# Reading the interface of a minibinder for UPF0102 protein NIES2104_25560

The target, UPF0102 protein NIES2104_25560 from Cyanophyceae: MDLPNSTSDLGTLGETFVAEWLQSQGAIVLAHQWNCRSGELDLVVKTADEIIAFVEVKTRSRGNWDSDGALSITLTKQRKILTAAQLFLLKHPEFENLPCRFDVALVRYTKKRGNPPTPATSPHLTKNQFSLQDYICNAFD

The starting minibinder, 67 residues long: QRAGISEEQFDRFSSAFEEFLDWQFDRLGEERGLSEEEAIRAFLRNFSRDARAAIREFRRLLEEAEQ

The site centres on a target helix bearing L75, R79, L82, Q86, L87, L90 and K91. On one side lie the target's W34, R37 and S38; on the other are its E96 to P99 stretch and strand residues C100 and F102.

Two binder helices cover this surface. Helix 1 brings F10, F17, E18 and L21, while helix 2 brings F43, L44, F47, S48 and R52. All structures and outcomes here are computed, and none comes from a measurement.

Every replacement is in the binder. Each mutant is built from the best design so far and compared with it, and only an improvement is carried forward.

## The central helix and its neighbouring strands

For binding to the target, is the E37→D + I40→F mutant an upgrade or a downgrade?

Result: A predicted downgrade. Both helix 2 residues originally rest against target L75. The shorter D37 only grazes it, while F40 spreads onto target Q78, R79 and L82 as well. Binder L21 loses target T83 and binder L44 loses target L82, so the bulky ring may gain its contacts by displacing others.

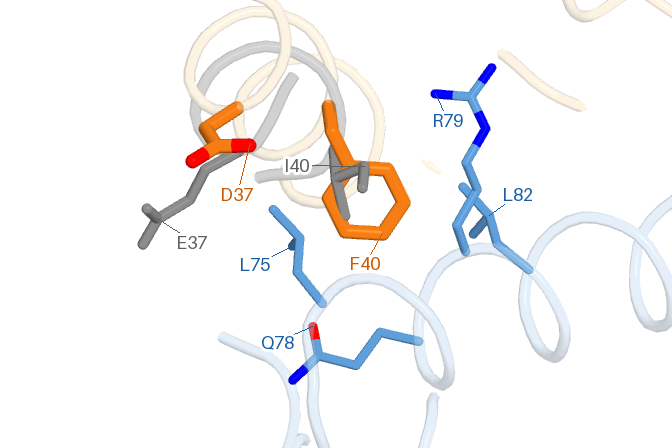
E37→D + I40→F near target L75, Q78, R79 and L82, with old side chains gray, new ones orange and target residues blue. These views use one predicted model apiece and draw its polar contacts as dashes; the text follows the consensus of the predictions, so the two can differ.

Should I expect E36→K + F47→W to leave binding intact, or change it?

Result: Change it, much for the worse, in the prediction. On helix 2, E36 forms a salt bridge with target R79, and F47 fills a largely hydrophobic pocket including target L82, A85, L89 and F102. The mutant cannot be placed reliably, so charge repulsion and an oversized ring are only plausible explanations.

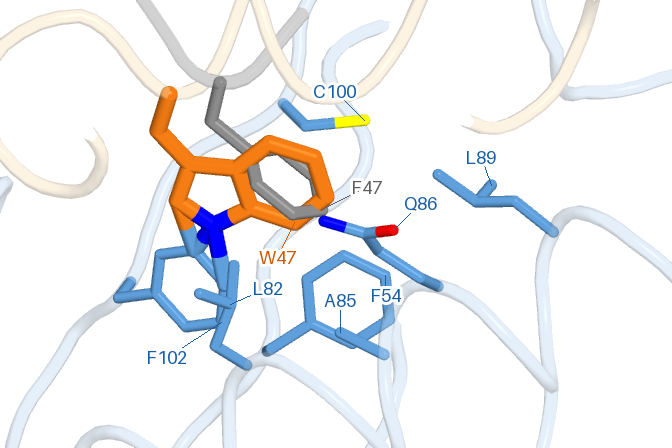
F47→W among target F54, L82, L89 and F102.

Is L21→T + A51→L neutral as far as binding goes?

Result: No, it is predicted to be severely detrimental. L21 on helix 1 contacts target T83 and Q86, and A51 on helix 2 also meets that glutamine. No dependable arrangement emerges for the mutant. Threonine may supply too little hydrophobic surface, or leucine may crowd a space suited to alanine.

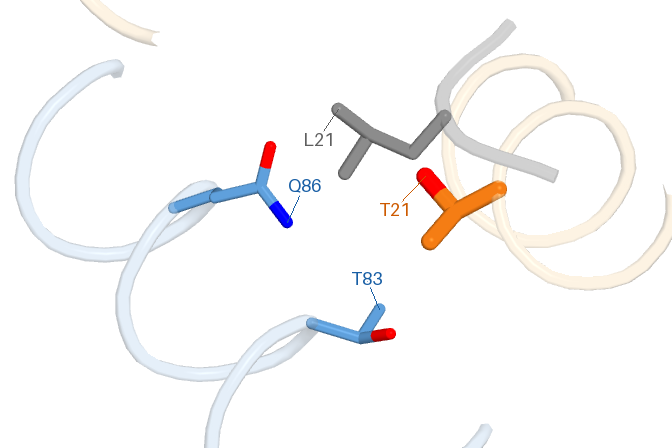
L21→T beside target T83 and Q86.

Does F43→Y + S48→D reduce how well the binder holds onto the target?

Result: No, the predicted hold becomes firmer, and both helix 2 replacements are carried forward. Y43 keeps the ring's contacts with target L82 and Q86 and adds a hydrogen bond to the latter. D48 preserves serine's hydrogen bond to the target C100 backbone and also meets target P99. Either gain could outweigh binder R52's lost hydrogen bond to target N97.

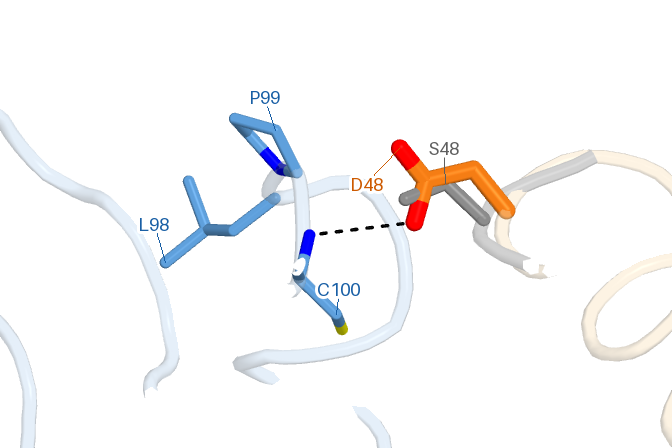
S48→D beside target L98, P99 and C100.

Is the E18→Q + F47→L mutant an upgrade or a downgrade?

Result: A large predicted downgrade. On helix 1, Q18 still bonds to target S38 but lacks glutamate's hydrogen bonds to the backbone of target R37 and S38. L47 stays in the pocket without reaching target A85 or L89. Poorer loop anchoring and an underfilled pocket may both contribute.

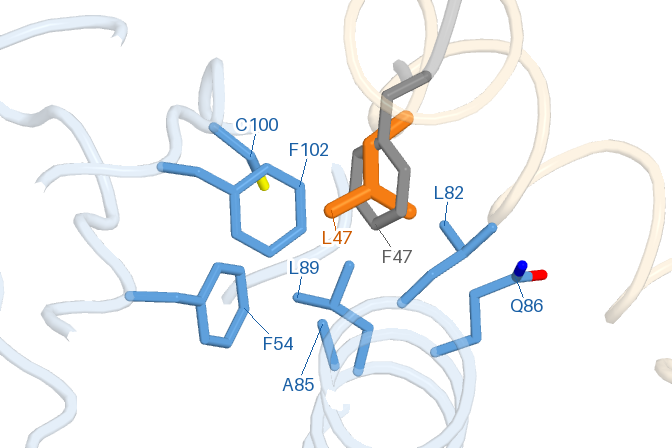
F47→L among target F54, A85, L89 and F102.

Should I expect F47→Y + F58→W to leave binding intact, or change it?

Result: Expect a sharp change for the worse. F47 occupies the pocket, and F58, further along helix 2, leans on target L90. The mutant has no trustworthy modelled placement. Burying a hydroxyl among nonpolar side chains could be costly, though the larger W58 may share the blame.

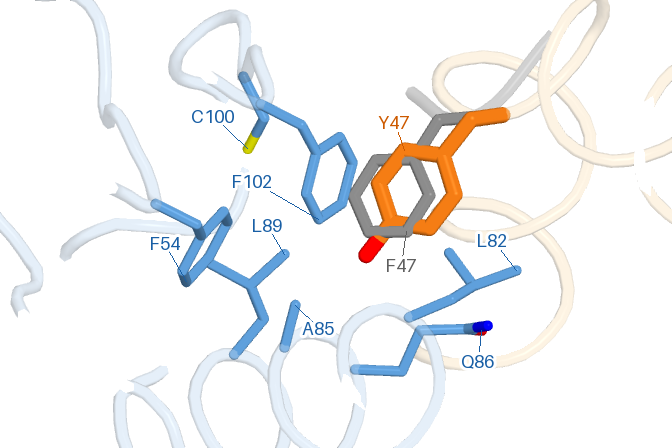
F47→Y among target L82, A85, C100 and F102.

Is F10→M + F47→W a neutral change for binding?

Result: No, the prediction is strongly detrimental. F10 on helix 1 lies against target W34, L87, L90 and K91, whereas M10 retains only the lysine. W47 enters the pocket but loses target L89, and binder I5 and D48 also lose packing. This suggests that the shape of one or both phenylalanines matters.

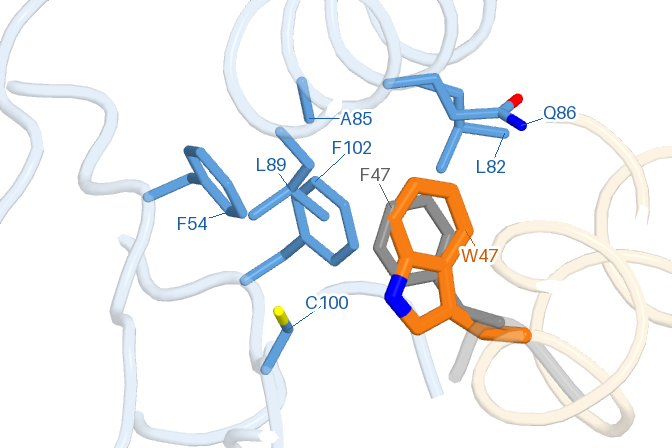
F47→W among target L82, Q86, L89 and F102.

## The flanking loops

Does I5→L + D48→A loosen the binder's hold on the target?

Result: Yes, the predicted hold is reduced. In the binder's opening loop, L5 touches target L90 just as I5 does. A48, however, gives up the contact with target P99 and the hydrogen bond to the target C100 backbone. A methyl group cannot form that bond, making this the likelier cause.

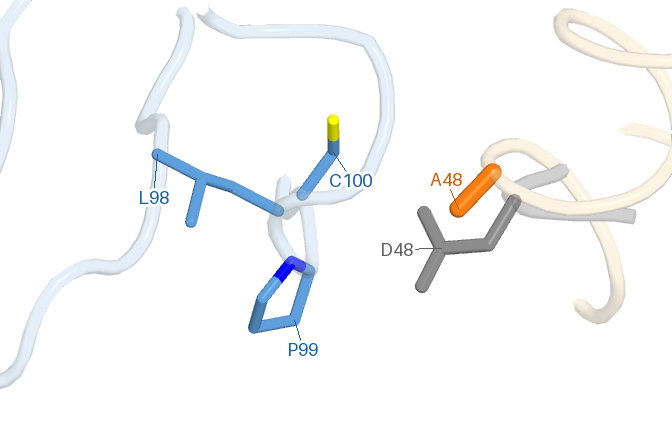
D48→A beside target L98, P99 and C100.

For binding, is F10→L + E18→N an upgrade or a downgrade?

Result: A steep downgrade, as computed. L10 abandons the ring's broad contacts and merely brushes target K91. N18 keeps a hydrogen bond to target S38 but loses glutamate's backbone bonds and packing. Both side chains seem to lack the necessary reach, although their effects cannot be separated.

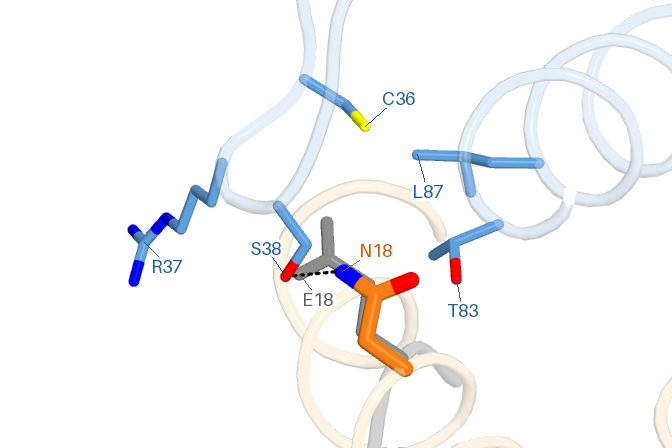
E18→N near target R37, S38, T83 and L87.

Should I expect E7→S + R56→M to leave binding intact, or change it?

Result: Expect it to stay intact. S7 on helix 1 drops a salt bridge to target K91, and M56 on helix 2 drops one to target E96. These peripheral charge pairs appear dispensable, perhaps because water competes for them.

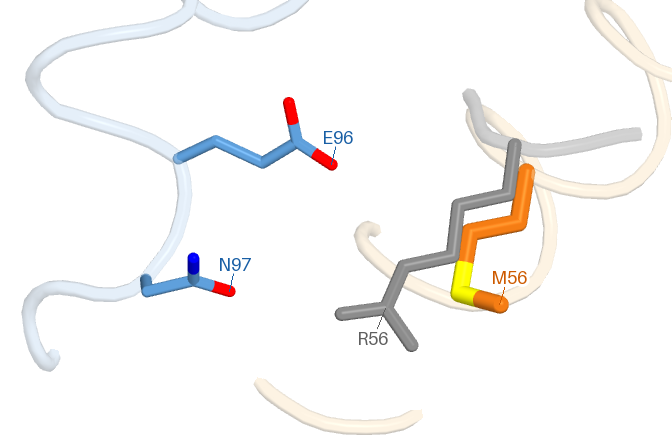
R56→M near target E96 and N97.

Is I40→V + D48→T neutral as far as binding goes?

Result: Yes, it is predicted to be neutral. V40 maintains contact with target L75 and also meets target R79. Like aspartate, T48 lies against target P99 and bonds to the target C100 backbone, suggesting that these interactions matter more than negative charge.

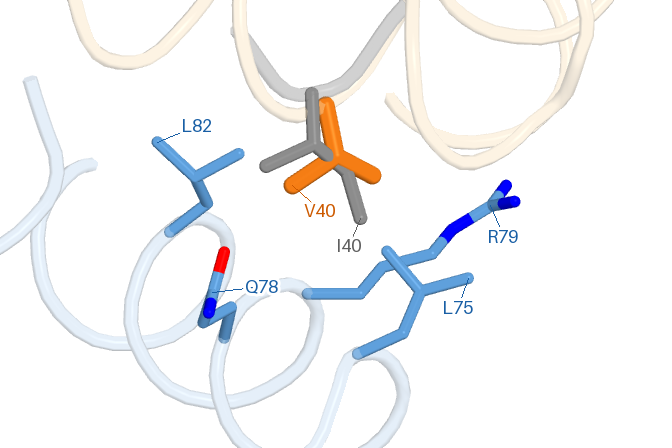
I40→V near target L75 and R79.

Does D48→L + R52→Q reduce how well the binder holds on?

Result: Yes, the modelled hold weakens. L48 trades target P99 and the bond to target C100 for packing against target N97 and L98. On helix 2, R52 bonds to the backbone of target E96 and N97, while Q52 bonds only to the asparagine. Lost backbone bonds at either position could explain the decline.

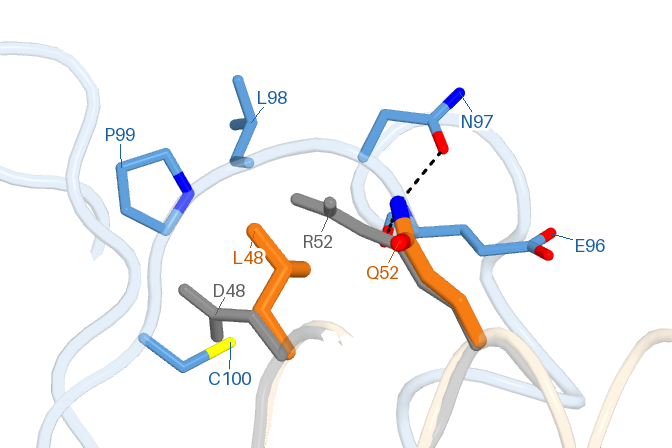
D48→L + R52→Q along target E96 to C100.

Is the S15→Y + R59→G mutant an upgrade or a downgrade?

Result: A computed downgrade. Y15 on helix 1 still touches target R37 but lacks serine's hydrogen bond to it. G59 removes a salt bridge with target E96, and glycine's flexibility may also destabilize helix 2.

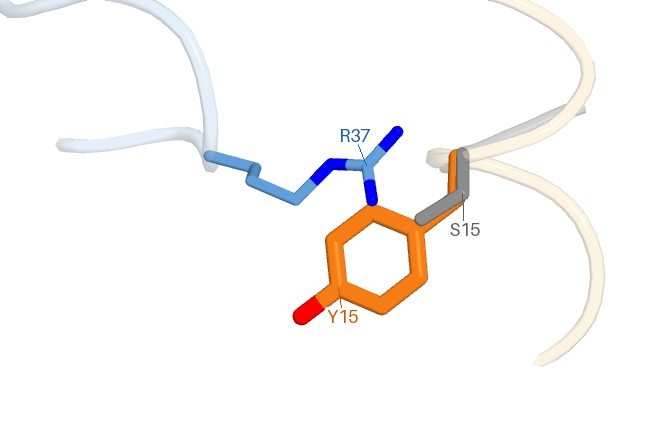
S15→Y beside target R37.

Should I expect L21→M + R52→I to leave binding intact, or change it?

Result: Change it, with a large predicted loss. M21 keeps target Q86 but loses target T83. I52 rests against target E96, yet its hydrocarbon side chain cannot donate arginine's hydrogen bonds to the backbone there. That missing polar anchor is a plausible cause, though methionine may contribute.

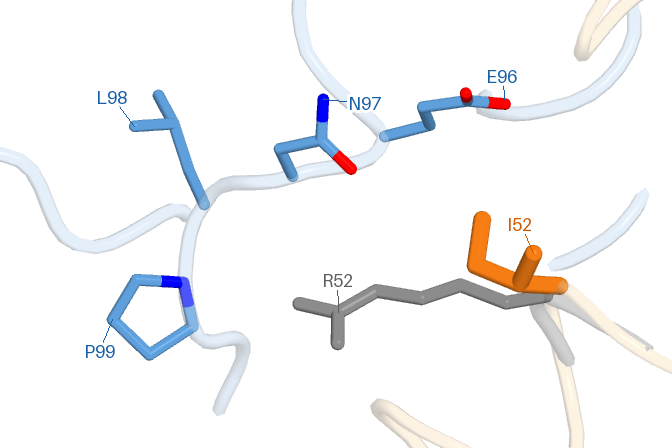
R52→I near target E96, N97 and L98.

## Along the target helix and its rim

Is L44→I + D50→Y a neutral change for binding?

Result: No, it is predicted to be beneficial, and both helix 2 replacements join the best design so far. I44 retains target L82 and F140 but loses target F102. D50 has no lasting partner, and Y50 only skims target Q86. These contacts do not explain the gain, and neither replacement can be credited alone.

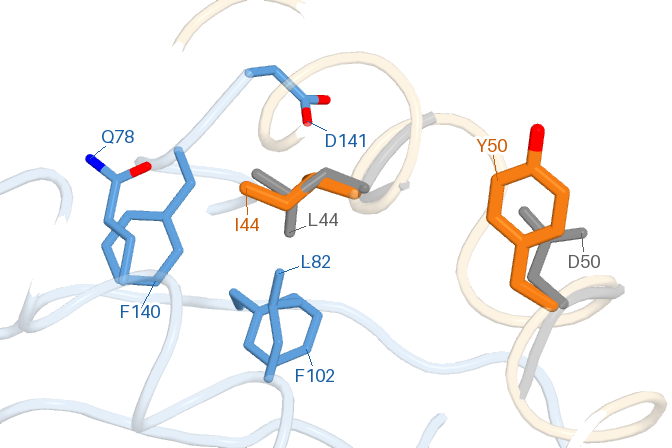
L44→I + D50→Y with target L82, F102 and F140.

Does D11→E + I40→V weaken the binder's hold?

Result: No, the predicted hold is essentially unaffected. Neither acidic residue at position 11 on helix 1 engages the target consistently. V40 again keeps target L75 and adds target R79, so a slightly smaller branched side chain seems sufficient.

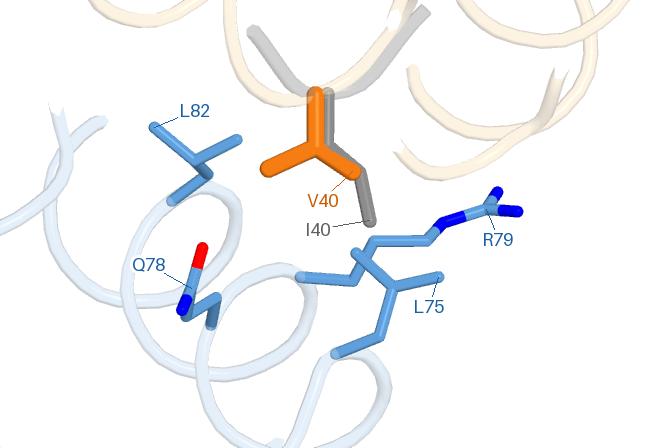
I40→V near target L75, Q78 and R79.

For binding, is S15→A + L21→V an upgrade or a downgrade?

Result: Neither; the prediction is a sideways move. A15 exchanges a hydrogen bond with target R37 for simple packing, and V21 keeps target Q86 without target T83. Neither lost interaction looks essential, although a new contact between binder S14 and target L87 may compensate. This shifts suspicion toward G59 and I52 in the earlier pairs.

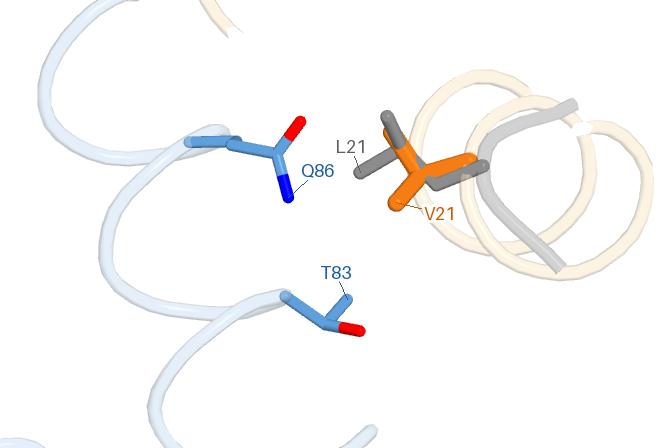
L21→V beside target T83 and Q86.

Should I expect A3→P + L21→V to leave binding intact, or change it?

Result: Leave it intact, as modelled. P3 in the opening loop loses only a faint contact with target P93. Here V21 reaches both target T83 and Q86, as leucine does. Binder E36 loses its salt bridge with target R79 at no evident net cost.

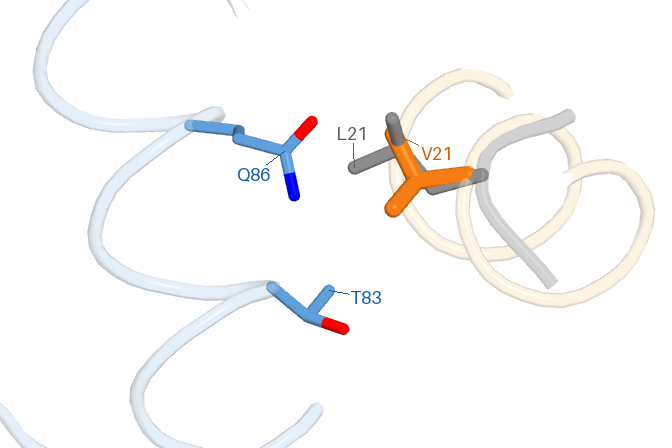
L21→V with target T83 and Q86.

Is E7→D + I40→V neutral as far as binding goes?

Result: Yes, neutral in the prediction. In the best design so far, E7 no longer has a stable partner, whereas D7 forms a salt bridge with target K91. V40 preserves the contact with target L75. Restoring this peripheral bridge appears to matter as little as removing it.

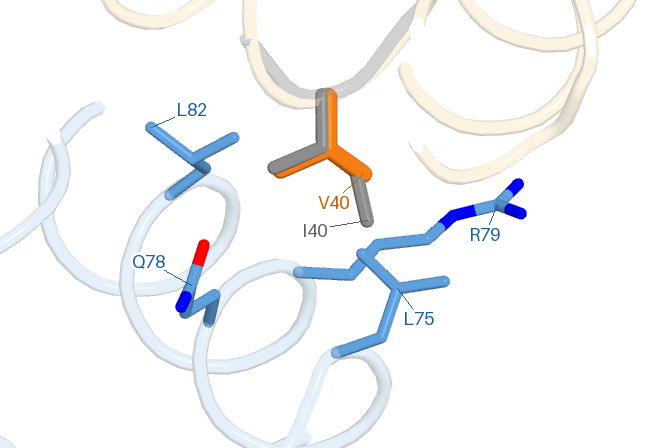
I40→V near target L75, R79 and L82.

## The whole interface

The best design overall carries F43→Y + S48→D + L44→I + D50→Y. It is predicted to bind far better than the starting design, and its interface is modelled with confidence.

Its sequence is: QRAGISEEQFDRFSSAFEEFLDWQFDRLGEERGLSEEEAIRAYIRNFDRYARAAIREFRRLLEEAEQ

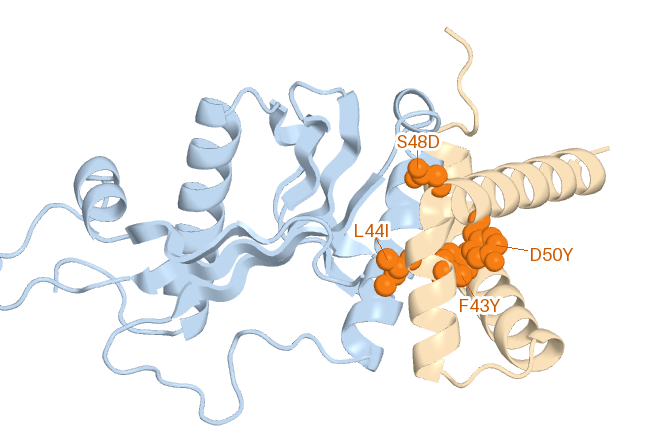
The final complex, with the target pale blue, the binder pale orange and the side chains that differ from the start as orange spheres.

The predictions favor a closely fitted hydrophobic core: binder F47 in the pocket between the target's helix and strands, and binder F10 against target W34, L87 and L90. Every mutant replacing either phenylalanine fares far worse, though each carries a second replacement. Binder Y43 adds a hydrogen bond to target Q86, while I44 and Y50 are favored as a pair for unclear reasons. Modest aliphatic side chains suit binder positions 21 and 40, where valine is tolerated.

Around this core, the predictions favor side chains that hydrogen-bond to the target's backbone: binder E18 for target R37 and S38, aspartate or threonine at binder position 48 for target C100, and binder R52 for target E96 to L98. Salt bridges from binder positions 7 and 56 appear optional.

On the evidence of these paired replacements, the changes to avoid in the binder are resizing F47 or giving it a hydroxyl, removing the ring at position 10, exchanging E18 for an amide, and making position 48 or 52 nonpolar. Extra bulk at 40 or 51, lysine at 36 and glycine at 59 also deserve caution.